An arginine on one of the target's helices is the landmark of this site, its long, positively charged side chain offering both a partner for acids and a surface for aromatic rings. The target is a helix-turn-helix transcriptional regulator from Lactobacillales, possibly just one domain of it, and the binder is an antibody Fv. Nothing here has been made or measured: all structures and outcomes are computed.

The target sequence: MNKYRVAELRKKRGWTQEVLAEKANITVRTIQRIENGTDVSLDTLASISNALLVPVSELFERIDEEAKEVEIMDMSKTAYSTEI

The starting design: VH: EVQLQESGPSLVKPSQTLSLTCSVTGDSITNDDWSWIRKFPGNKLEYMGYISKNGNTYYHPSLKSRISITRDTSKNQYYLQLNSVTTEDTATYYCASFSGDVWGAGTTVTVSS VL: DIVLTQSPATLSVTPGDSVSLSCRASQSVDSELHWYQQKSHESPRLLIKYANELDSGIPSRFSGSGSGTDFTLSINSVETEDFGMYFCQQVYYNPLTFGGGTKLEIK

Folding the sequences together gives this model.
């Protein structure tokens, strides 16, 4: 279910897992577990996204376009309901 | 099947360097990350640092100025060096795999004049 | 540094009792918490990894639960070989830190 782009984004910057761990202020083992697909809390993902300077949403693997479109529509419905 | 054994002096004088060896059998030290951990009198455990499979190190910030962890892959050993010891460094020292699933028996080091 | 507070400091029980040992972190460590047993004159023994994963070869009477800041090690029907020290360790933040321990002793 959760497949994270953490390894991709880290390697794009030329960072080792140790460098990302230091920048995120978490252990390298936690980075390794995340990159191997272990589910972690949103707080952990937020720490990593802040270290990578990307929104948390960029950490999620591309599921497919239909799933993304449904999620975007749900956000729009929530905003629309608030207006009404 | 993986086994770790600490070796080194049991008595070190203040201001000297503490040097310990961890001998690893049953696997190559290049296949895992390896830790040094110590237990003070009074049952307080402190994680000192590790050396990764790639040879990179991490050190506890309070020890960073005087600790060194190195390895010799040809001997399948990794080492702890702690400079400028004081009586507060008296402890039982353990080598362990990073995961904590394999530990050496521990070696007690007393720092005393 | 993350402070792990273990309670109680000492727990006196009779073999056959079921017990729970507490570990509280000063801030969330997600599920990145291990439990160790250390008997007299022995090295630490990994019991539970990542809050609730029983390590290989550990008896099923041991279990772990919790996440965030509050963690529990449970021992169902304590056996005589279970007496000793129990430590939690967080592996989320550097530096890695241990709790102060709980002594499990015979009443």
């Amino acid at each position: 279910m959760n497949k994270y782009r953490v390894a991709e984004l880290r390697k794009k910057r030329g960072w080792t897992q140790e460098v990302l761990a230091e920048k995120a202020n978490i252990t390298v083992r936690t980075i390794q577990r995340i990159e191997n697909g272990t589910d972690v809390s949103l707080d952990t993902l937020a720490s990593i996204s802040n270290a990578l300077l990307v929104p948390v949403s960029e950490l999620f693997e591309r599921i497919d376009e239909e799933a993304k479109e449904v999620e975007i529509m749900d956000m729009s419905k929530t905003a629309y309901s608030t207006e009404i | 099947e993986v086994q770790l054994q600490e070796s080194g002096p049991s008595l070190v004088k203040p201001s000297q360097t503490l040097s310990l060896t961890c001998s690893v059998t049953g696997d190559s030290i290049t296949n895992d990350d390896w830790s040094w951990i110590r237990k003070f009198p009074g049952n307080k455990l402190e994680y000192m640092g590790y050396i990764s499979k790639n040879g990179n190190t991490y050190y506890h910030p309070s020890l960073k100025s005087r600790i060194s962890i190195t390895r010799d892959t040809s001997k399948n050993q990794y080492y702890l060096q702690l400079n400028s010891v004081t009586t507060e460094d008296t402890a039982t020292y353990y080598c362990a795999s990073f995961s904590g699933d394999v530990w050496g028996a521990g070696t007690t080091v007393t720092v005393s004049s | 540094d993350i402070v792990l507070t273990q309670s109680p400091a000492t727990l006196s029980v009779t073999p056959g009792d079921s017990v729970s040992l507490s570990c509280r972190a000063s801030q969330s460590v997600d599920s990145e918490l291990h439990w160790y047993q250390q008997k007299s004159h022995e090295s630490p023994r990994l019991l539970i990894k990542y809050a609730n994963e029983l390590d290989s070869g550990i008896p099923s009477r041991f279990s772990g639960s919790g996440s965030g800041t509050d963690f529990t090690l449970s021992i169902n029907s304590v056996e005589t070989e279970d007496f000793g020290m129990y430590f939690c360790q967080q592996v989320y933040y550097n530096p890695l830190t241990f709790g102060g321990g709980t002594k499990l002793e015979i009443k």

Numbering runs sequentially along each chain, and HC and LC mark the binder's heavy and light chains. The landmark is target Arg29, which sits in helix, as do Thr30, Arg33 and Thr44. Target Asn25, Ile26, Thr27, Val40 and Ser41 lie in loops. Each round changes the best design so far, called the parent.

What does LC Val91Glu do in CDR-L3? It ranks far better and becomes the parent. Valine makes a backbone hydrogen bond to target Thr27; glutamate keeps it and also lies against target Arg29, while LC Glu32 loses its hydrogen bond to target Thr30. A longer, acidic side chain plausibly suits the arginine in this parent, though no salt bridge appears between them.

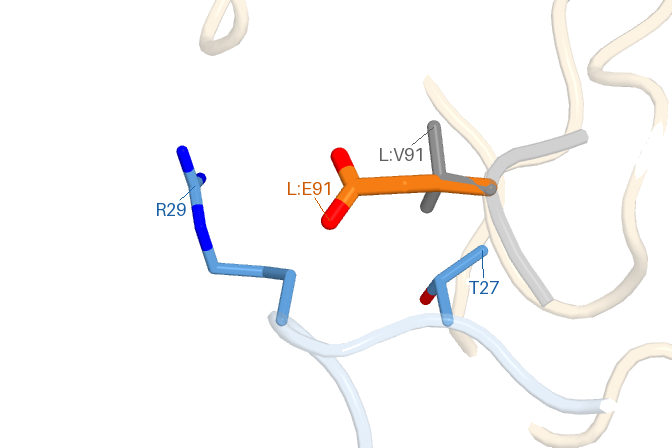
LC Val91Glu beside target Thr27 and Arg29, with the old side chain gray, the new one orange and target residues blue. Here and below, any dashes link polar atoms that lie close in one sampled model; only those that persist from model to model count as bonds in the text.

How does LC Glu32Asp fare in CDR-L1? It ranks worse, so glutamate stays. Aspartate preserves the salt bridge to target Arg33 and adds a hydrogen bond to Thr30, but no longer rests against the arginine. The extra carbon in glutamate may give a better fit, even with the charge unchanged.

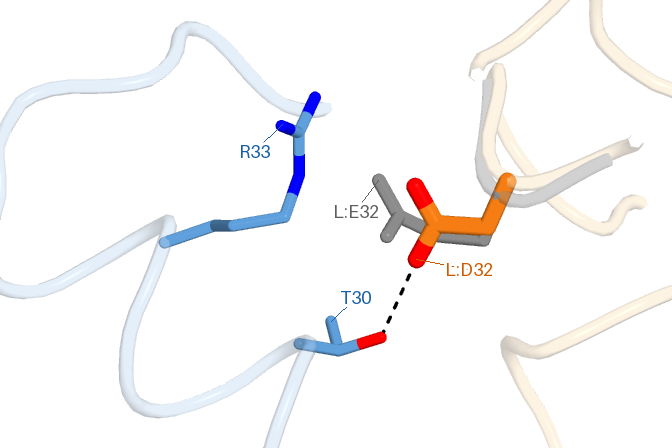
LC Glu32Asp with target Thr30 and Arg33.

What about LC Asp30Ala, in the same loop? The variant is predicted to bind far worse and is dropped. The aspartate nestles against target Val40 and Ser41, hydrogen bonding to the Ser41 backbone and the Ser41 and Thr44 side chains. With alanine, no reliable binding pose emerges. A methyl group cannot accept hydrogen bonds, which likely removes an anchor.

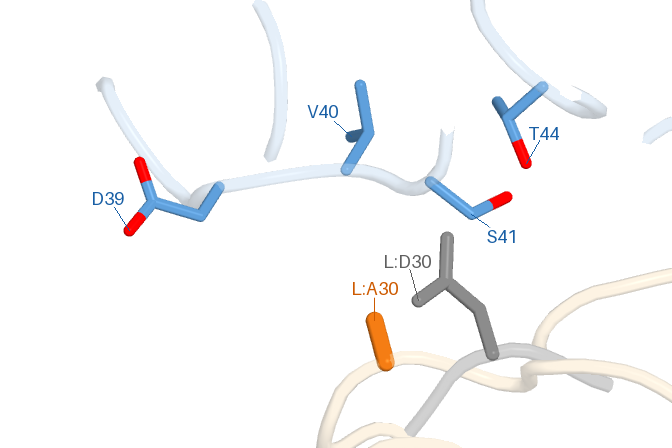
LC Asp30Ala with target Val40, Ser41 and Thr44.

What happens when LC Asp30Ser is paired with LC Asn94Met in CDR-L3? The pair ranks far worse, and the parent stands. The complex cannot be modelled with confidence. Serine is polar, but probably too short to reproduce the aspartate's bonds to target Ser41 and Thr44. LC Asn94 only grazes target Asn25, Ile26 and Thr27, though a cost from methionine cannot be excluded.

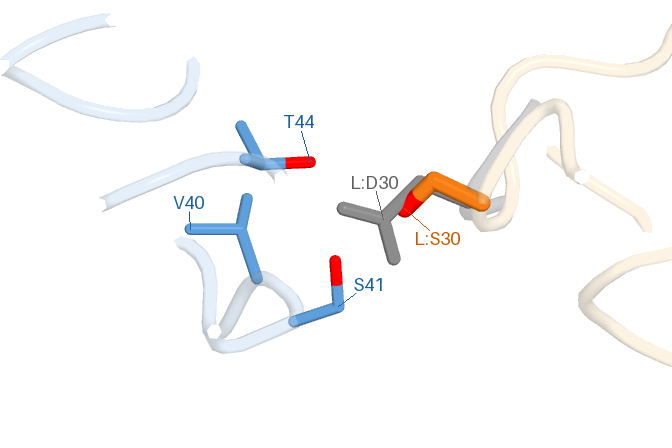
LC Asp30Ser, laid onto the earlier design's pose, with target Val40, Ser41 and Thr44.

How do LC Glu32Pro in CDR-L1 and LC Tyr92Leu in CDR-L3 do together? Predicted binding is worse, and neither is kept. Proline gives up the salt bridge and packing with target Arg33 and merely brushes Thr30. Leucine retains the tyrosine's backbone bond to target Thr27 and its contact with Thr30, but loses Ile26 and Thr44, including the hydrogen bond to the latter. Either loss could account for the decline.

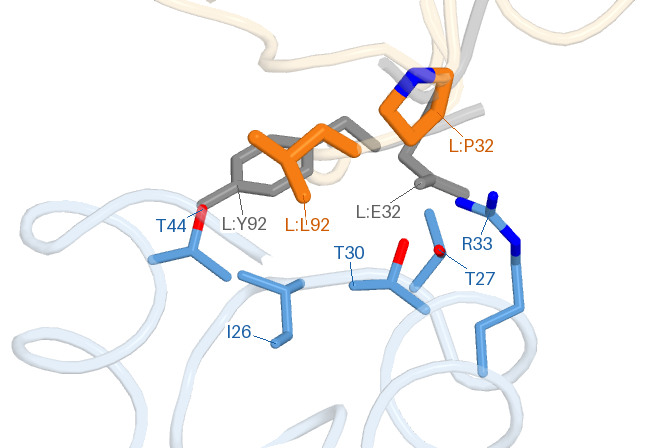
LC Glu32Pro and Tyr92Leu with target Ile26, Thr27, Thr30, Arg33 and Thr44.

Back in CDR-L3, what is the effect of LC Glu91Asp? It ranks far worse, so the parent is unchanged. Glutamate bonds to target Thr27 through its backbone and lies along Arg29, whereas aspartate yields no trustworthy pose. Negative charge alone is evidently insufficient. Perhaps the shorter side chain holds its carboxylate awkwardly close to the backbone.

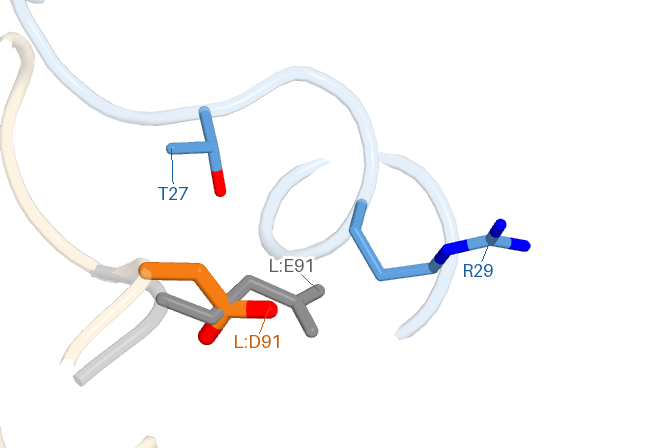
LC Glu91Asp with target Thr27 and Arg29.

And LC Tyr92Trp with LC Leu96Met, both in CDR-L3? This combination ranks far worse and is set aside. The tyrosine fits against target Ile26, Thr30 and Thr44, while the leucine hardly reaches Thr27; the variant has no dependable pose. Tryptophan is bulkier and lacks the hydroxyl, making it the likelier cause, but the two substitutions are not tested apart.

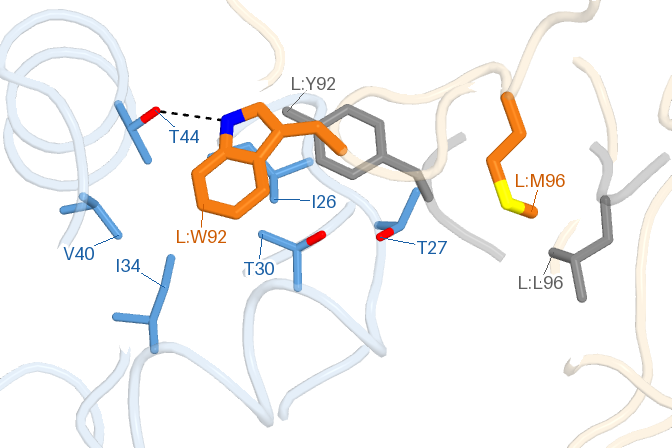
LC Tyr92Trp and Leu96Met with target Ile26, Thr27, Thr30 and Thr44.

Moving to CDR-L2, what comes of LC Tyr50Asp? It is predicted to bind far worse, and tyrosine remains. In the parent, the ring leans on target Arg33. An acid might seem a natural partner for that arginine, yet the variant cannot be placed confidently. The broad aromatic face seems to supply something that a small carboxylate cannot.

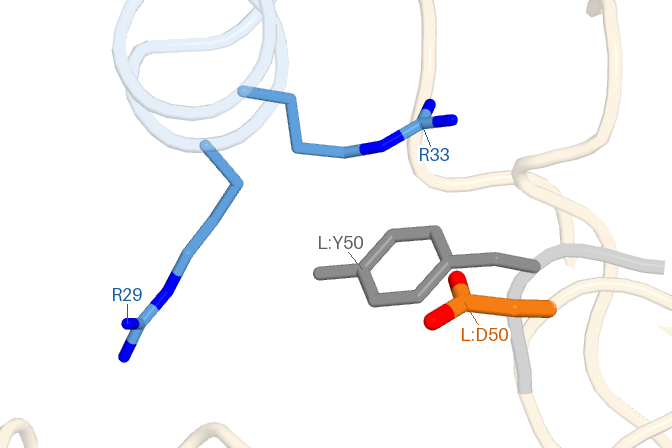
LC Tyr50Asp with target Arg29 and Arg33.

What do LC Asp30Lys and LC Tyr50Lys do across CDR-L1 and CDR-L2? Together they rank far worse and are discarded. No convincing pose is found. The first lysine cannot accept the hydrogen bonds that aspartate takes from target Ser41 and Thr44, and the second swaps the ring beside target Arg33 for a like charge. Both changes are plausible causes.

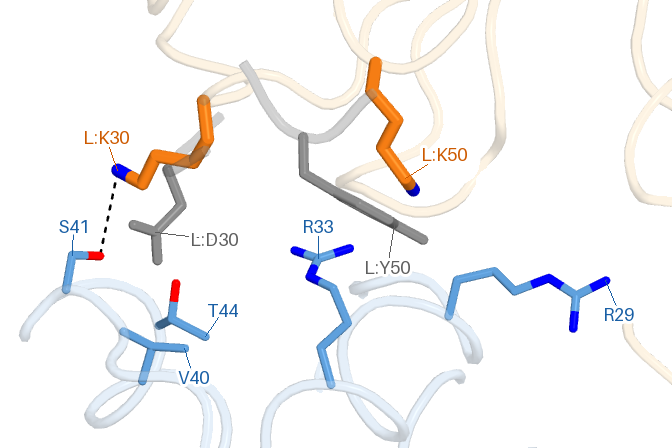
LC Asp30Lys and Tyr50Lys with target Arg33, Val40, Ser41 and Thr44.

Where does LC Tyr50Glu land? It ranks far worse than the parent, which carries on. Glutamate reaches farther than aspartate, but again the model settles on no firm pose. That strengthens the inference that the ring against target Arg33 matters more here than an opposite charge.

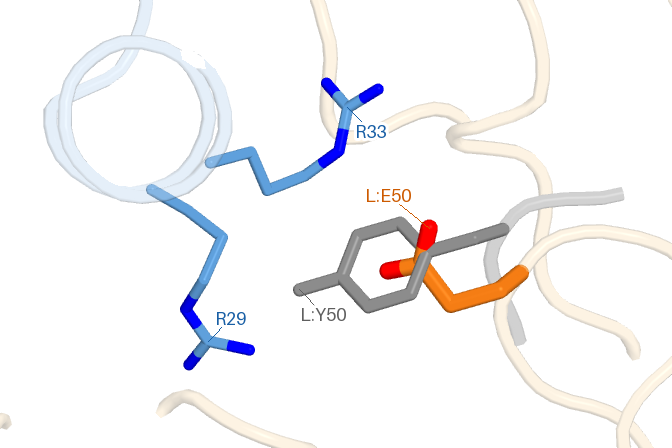
LC Tyr50Glu with target Arg29 and Arg33.

What does HC Phe98Tyr bring to CDR-H3? It is predicted to bind better and becomes the new parent. Both rings rest on target Arg29, and elsewhere LC Glu32 stops packing against target Arg33. The added hydroxyl may suit the polar surroundings, but it makes no identified hydrogen bond, so the contacts leave the gain unexplained.

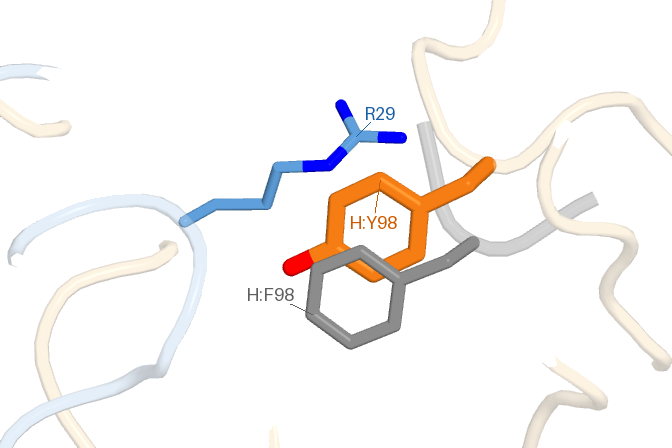
HC Phe98Tyr with target Arg29.

How does the design respond to HC Asp32Gly in CDR-H1? It ranks about the same, and the parent is retained. The aspartate forms a salt bridge with target Arg29, while glycine makes no lasting contact. That bridge appears dispensable, perhaps because neighbouring HC Asp33 already pairs with the same arginine.

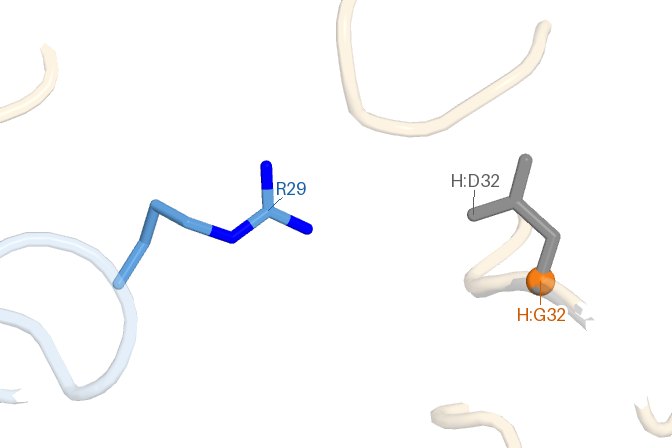
HC Asp32Gly with target Arg29.

What follows from LC Tyr50Arg in CDR-L2? The design ranks far worse, so the substitution is not adopted. Like tyrosine, the new arginine lies against target Arg33, but it brings positive charges close together. LC Glu91 gains a salt bridge to Arg33, while HC Asp32 loses its own to target Arg29. Repulsion and the missing ring probably outweigh the new contacts.

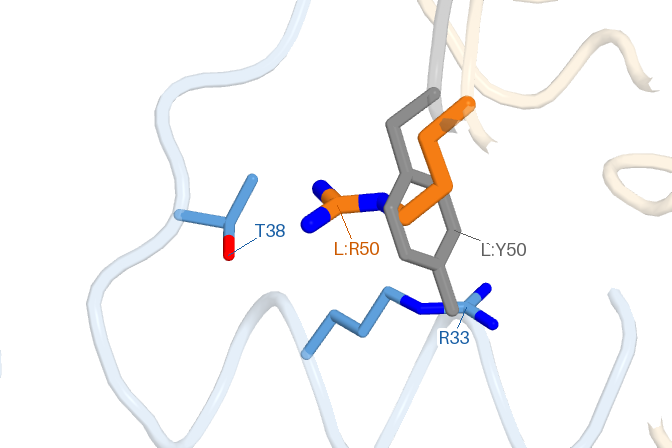
LC Tyr50Arg with target Arg33 and Thr38.

How does LC Tyr50Glu fare alongside LC Tyr93Phe in CDR-L3? The two are predicted to bind far worse, and both are left behind. LC Glu50 bridges to target Arg29 instead of covering Arg33, and HC Asp32, Asp33 and Tyr98 all lose their hold on Arg29. LC Phe93 contacts target Ile26, where tyrosine met Asn25. Since LC Tyr50Glu alone was very costly in an earlier parent, it is the main suspect.

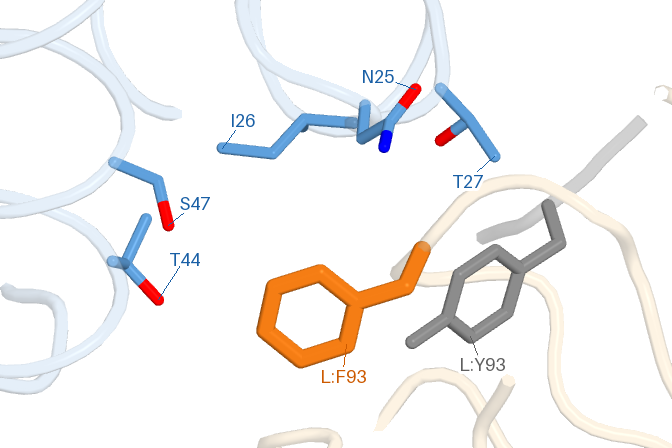
LC Tyr93Phe with target Asn25, Ile26 and Thr27.

What about HC Ser99Asp in CDR-H3 with LC Tyr93Gln in CDR-L3? The pair ranks better and takes over as parent. Where serine had no stable contact, HC Asp99 forms a salt bridge with target Arg29, and the one from HC Asp32 disappears. LC Gln93 stays against target Asn25 and adds a hydrogen bond to its backbone, while LC Glu32 regains its bond to target Thr30. Both substitutions look chemically apt, but neither can be credited alone.

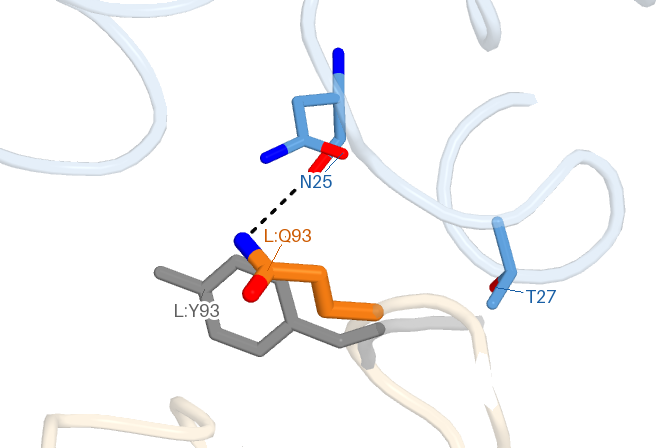
LC Tyr93Gln with target Asn25 and Thr27.

What does LC Glu91Val, restoring the original residue, do in this parent? The ranking barely moves, and glutamate stays. Valine keeps the backbone bond to target Thr27 but loses another to Thr30, along with the contact with Arg29. Meanwhile, salt bridges form from HC Asp32 to Arg29 and from LC Glu53 to target Arg33. These, or the presence of HC Asp99, may compensate, suggesting that the large early benefit of glutamate depends on its surroundings.

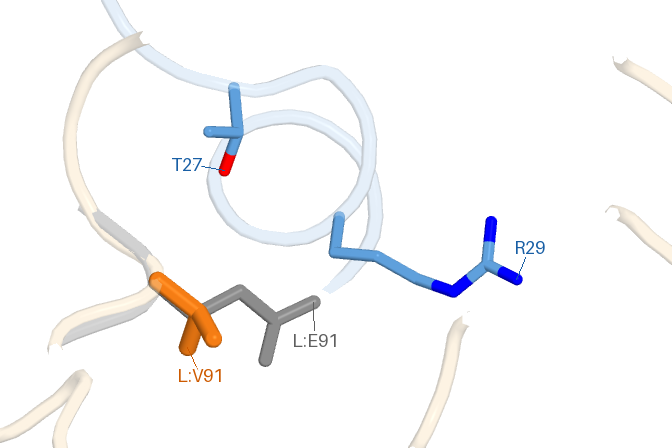
LC Glu91Val with target Thr27 and Arg29.

The best design overall carries HC Phe98Tyr, HC Ser99Asp, LC Val91Glu and LC Tyr93Gln. It ranks far better than the start, and its interface is modelled with confidence.

The final design: VH: EVQLQESGPSLVKPSQTLSLTCSVTGDSITNDDWSWIRKFPGNKLEYMGYISKNGNTYYHPSLKSRISITRDTSKNQYYLQLNSVTTEDTATYYCASYDGDVWGAGTTVTVSS VL: DIVLTQSPATLSVTPGDSVSLSCRASQSVDSELHWYQQKSHESPRLLIKYANELDSGIPSRFSGSGSGTDFTLSINSVETEDFGMYFCQQEYQNPLTFGGGTKLEIK

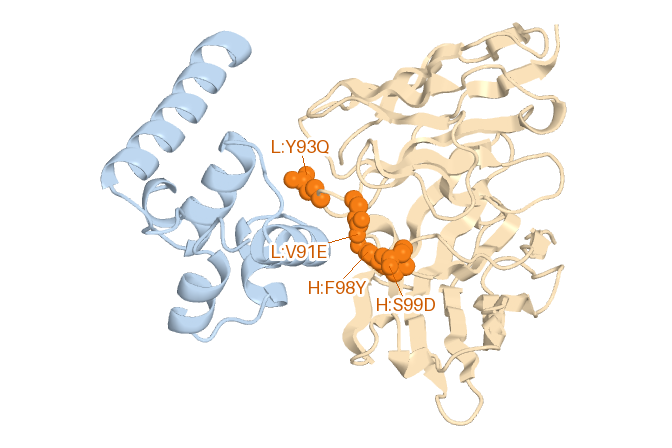
The whole final complex, with the target pale blue, the binder pale orange and the side chains that differ from the start as orange spheres.

The predictions favor meeting each of the target's arginines with both acid and aromatic ring. Target Arg29 takes HC Asp33 and Asp99 together with a ring at HC 98, preferably tyrosine, while HC Asp32 appears optional. Target Arg33 takes LC Tyr50 and LC Glu32, whose length is preferred over aspartate.

Along the rest of the site, the models favor LC Asp30 for hydrogen bonds to target Ser41 and Thr44, and LC Tyr92 for its fit against target Ile26, Thr30 and Thr44, although that tyrosine is only ever changed alongside another residue. The backbone at LC 91 and 92 holds target Thr27. Glutamate suits LC 91, with valine comparable in the final setting, and LC Gln93 by target Asn25 belongs to a favorable pair.

The predictions argue against a charge of either sign at LC 50, against removing the carboxylate at LC 30, and against aspartate at LC 32 or 91. This positively charged site appears to reward acids only where their length and position fit, and where they leave the rings against the arginines in place.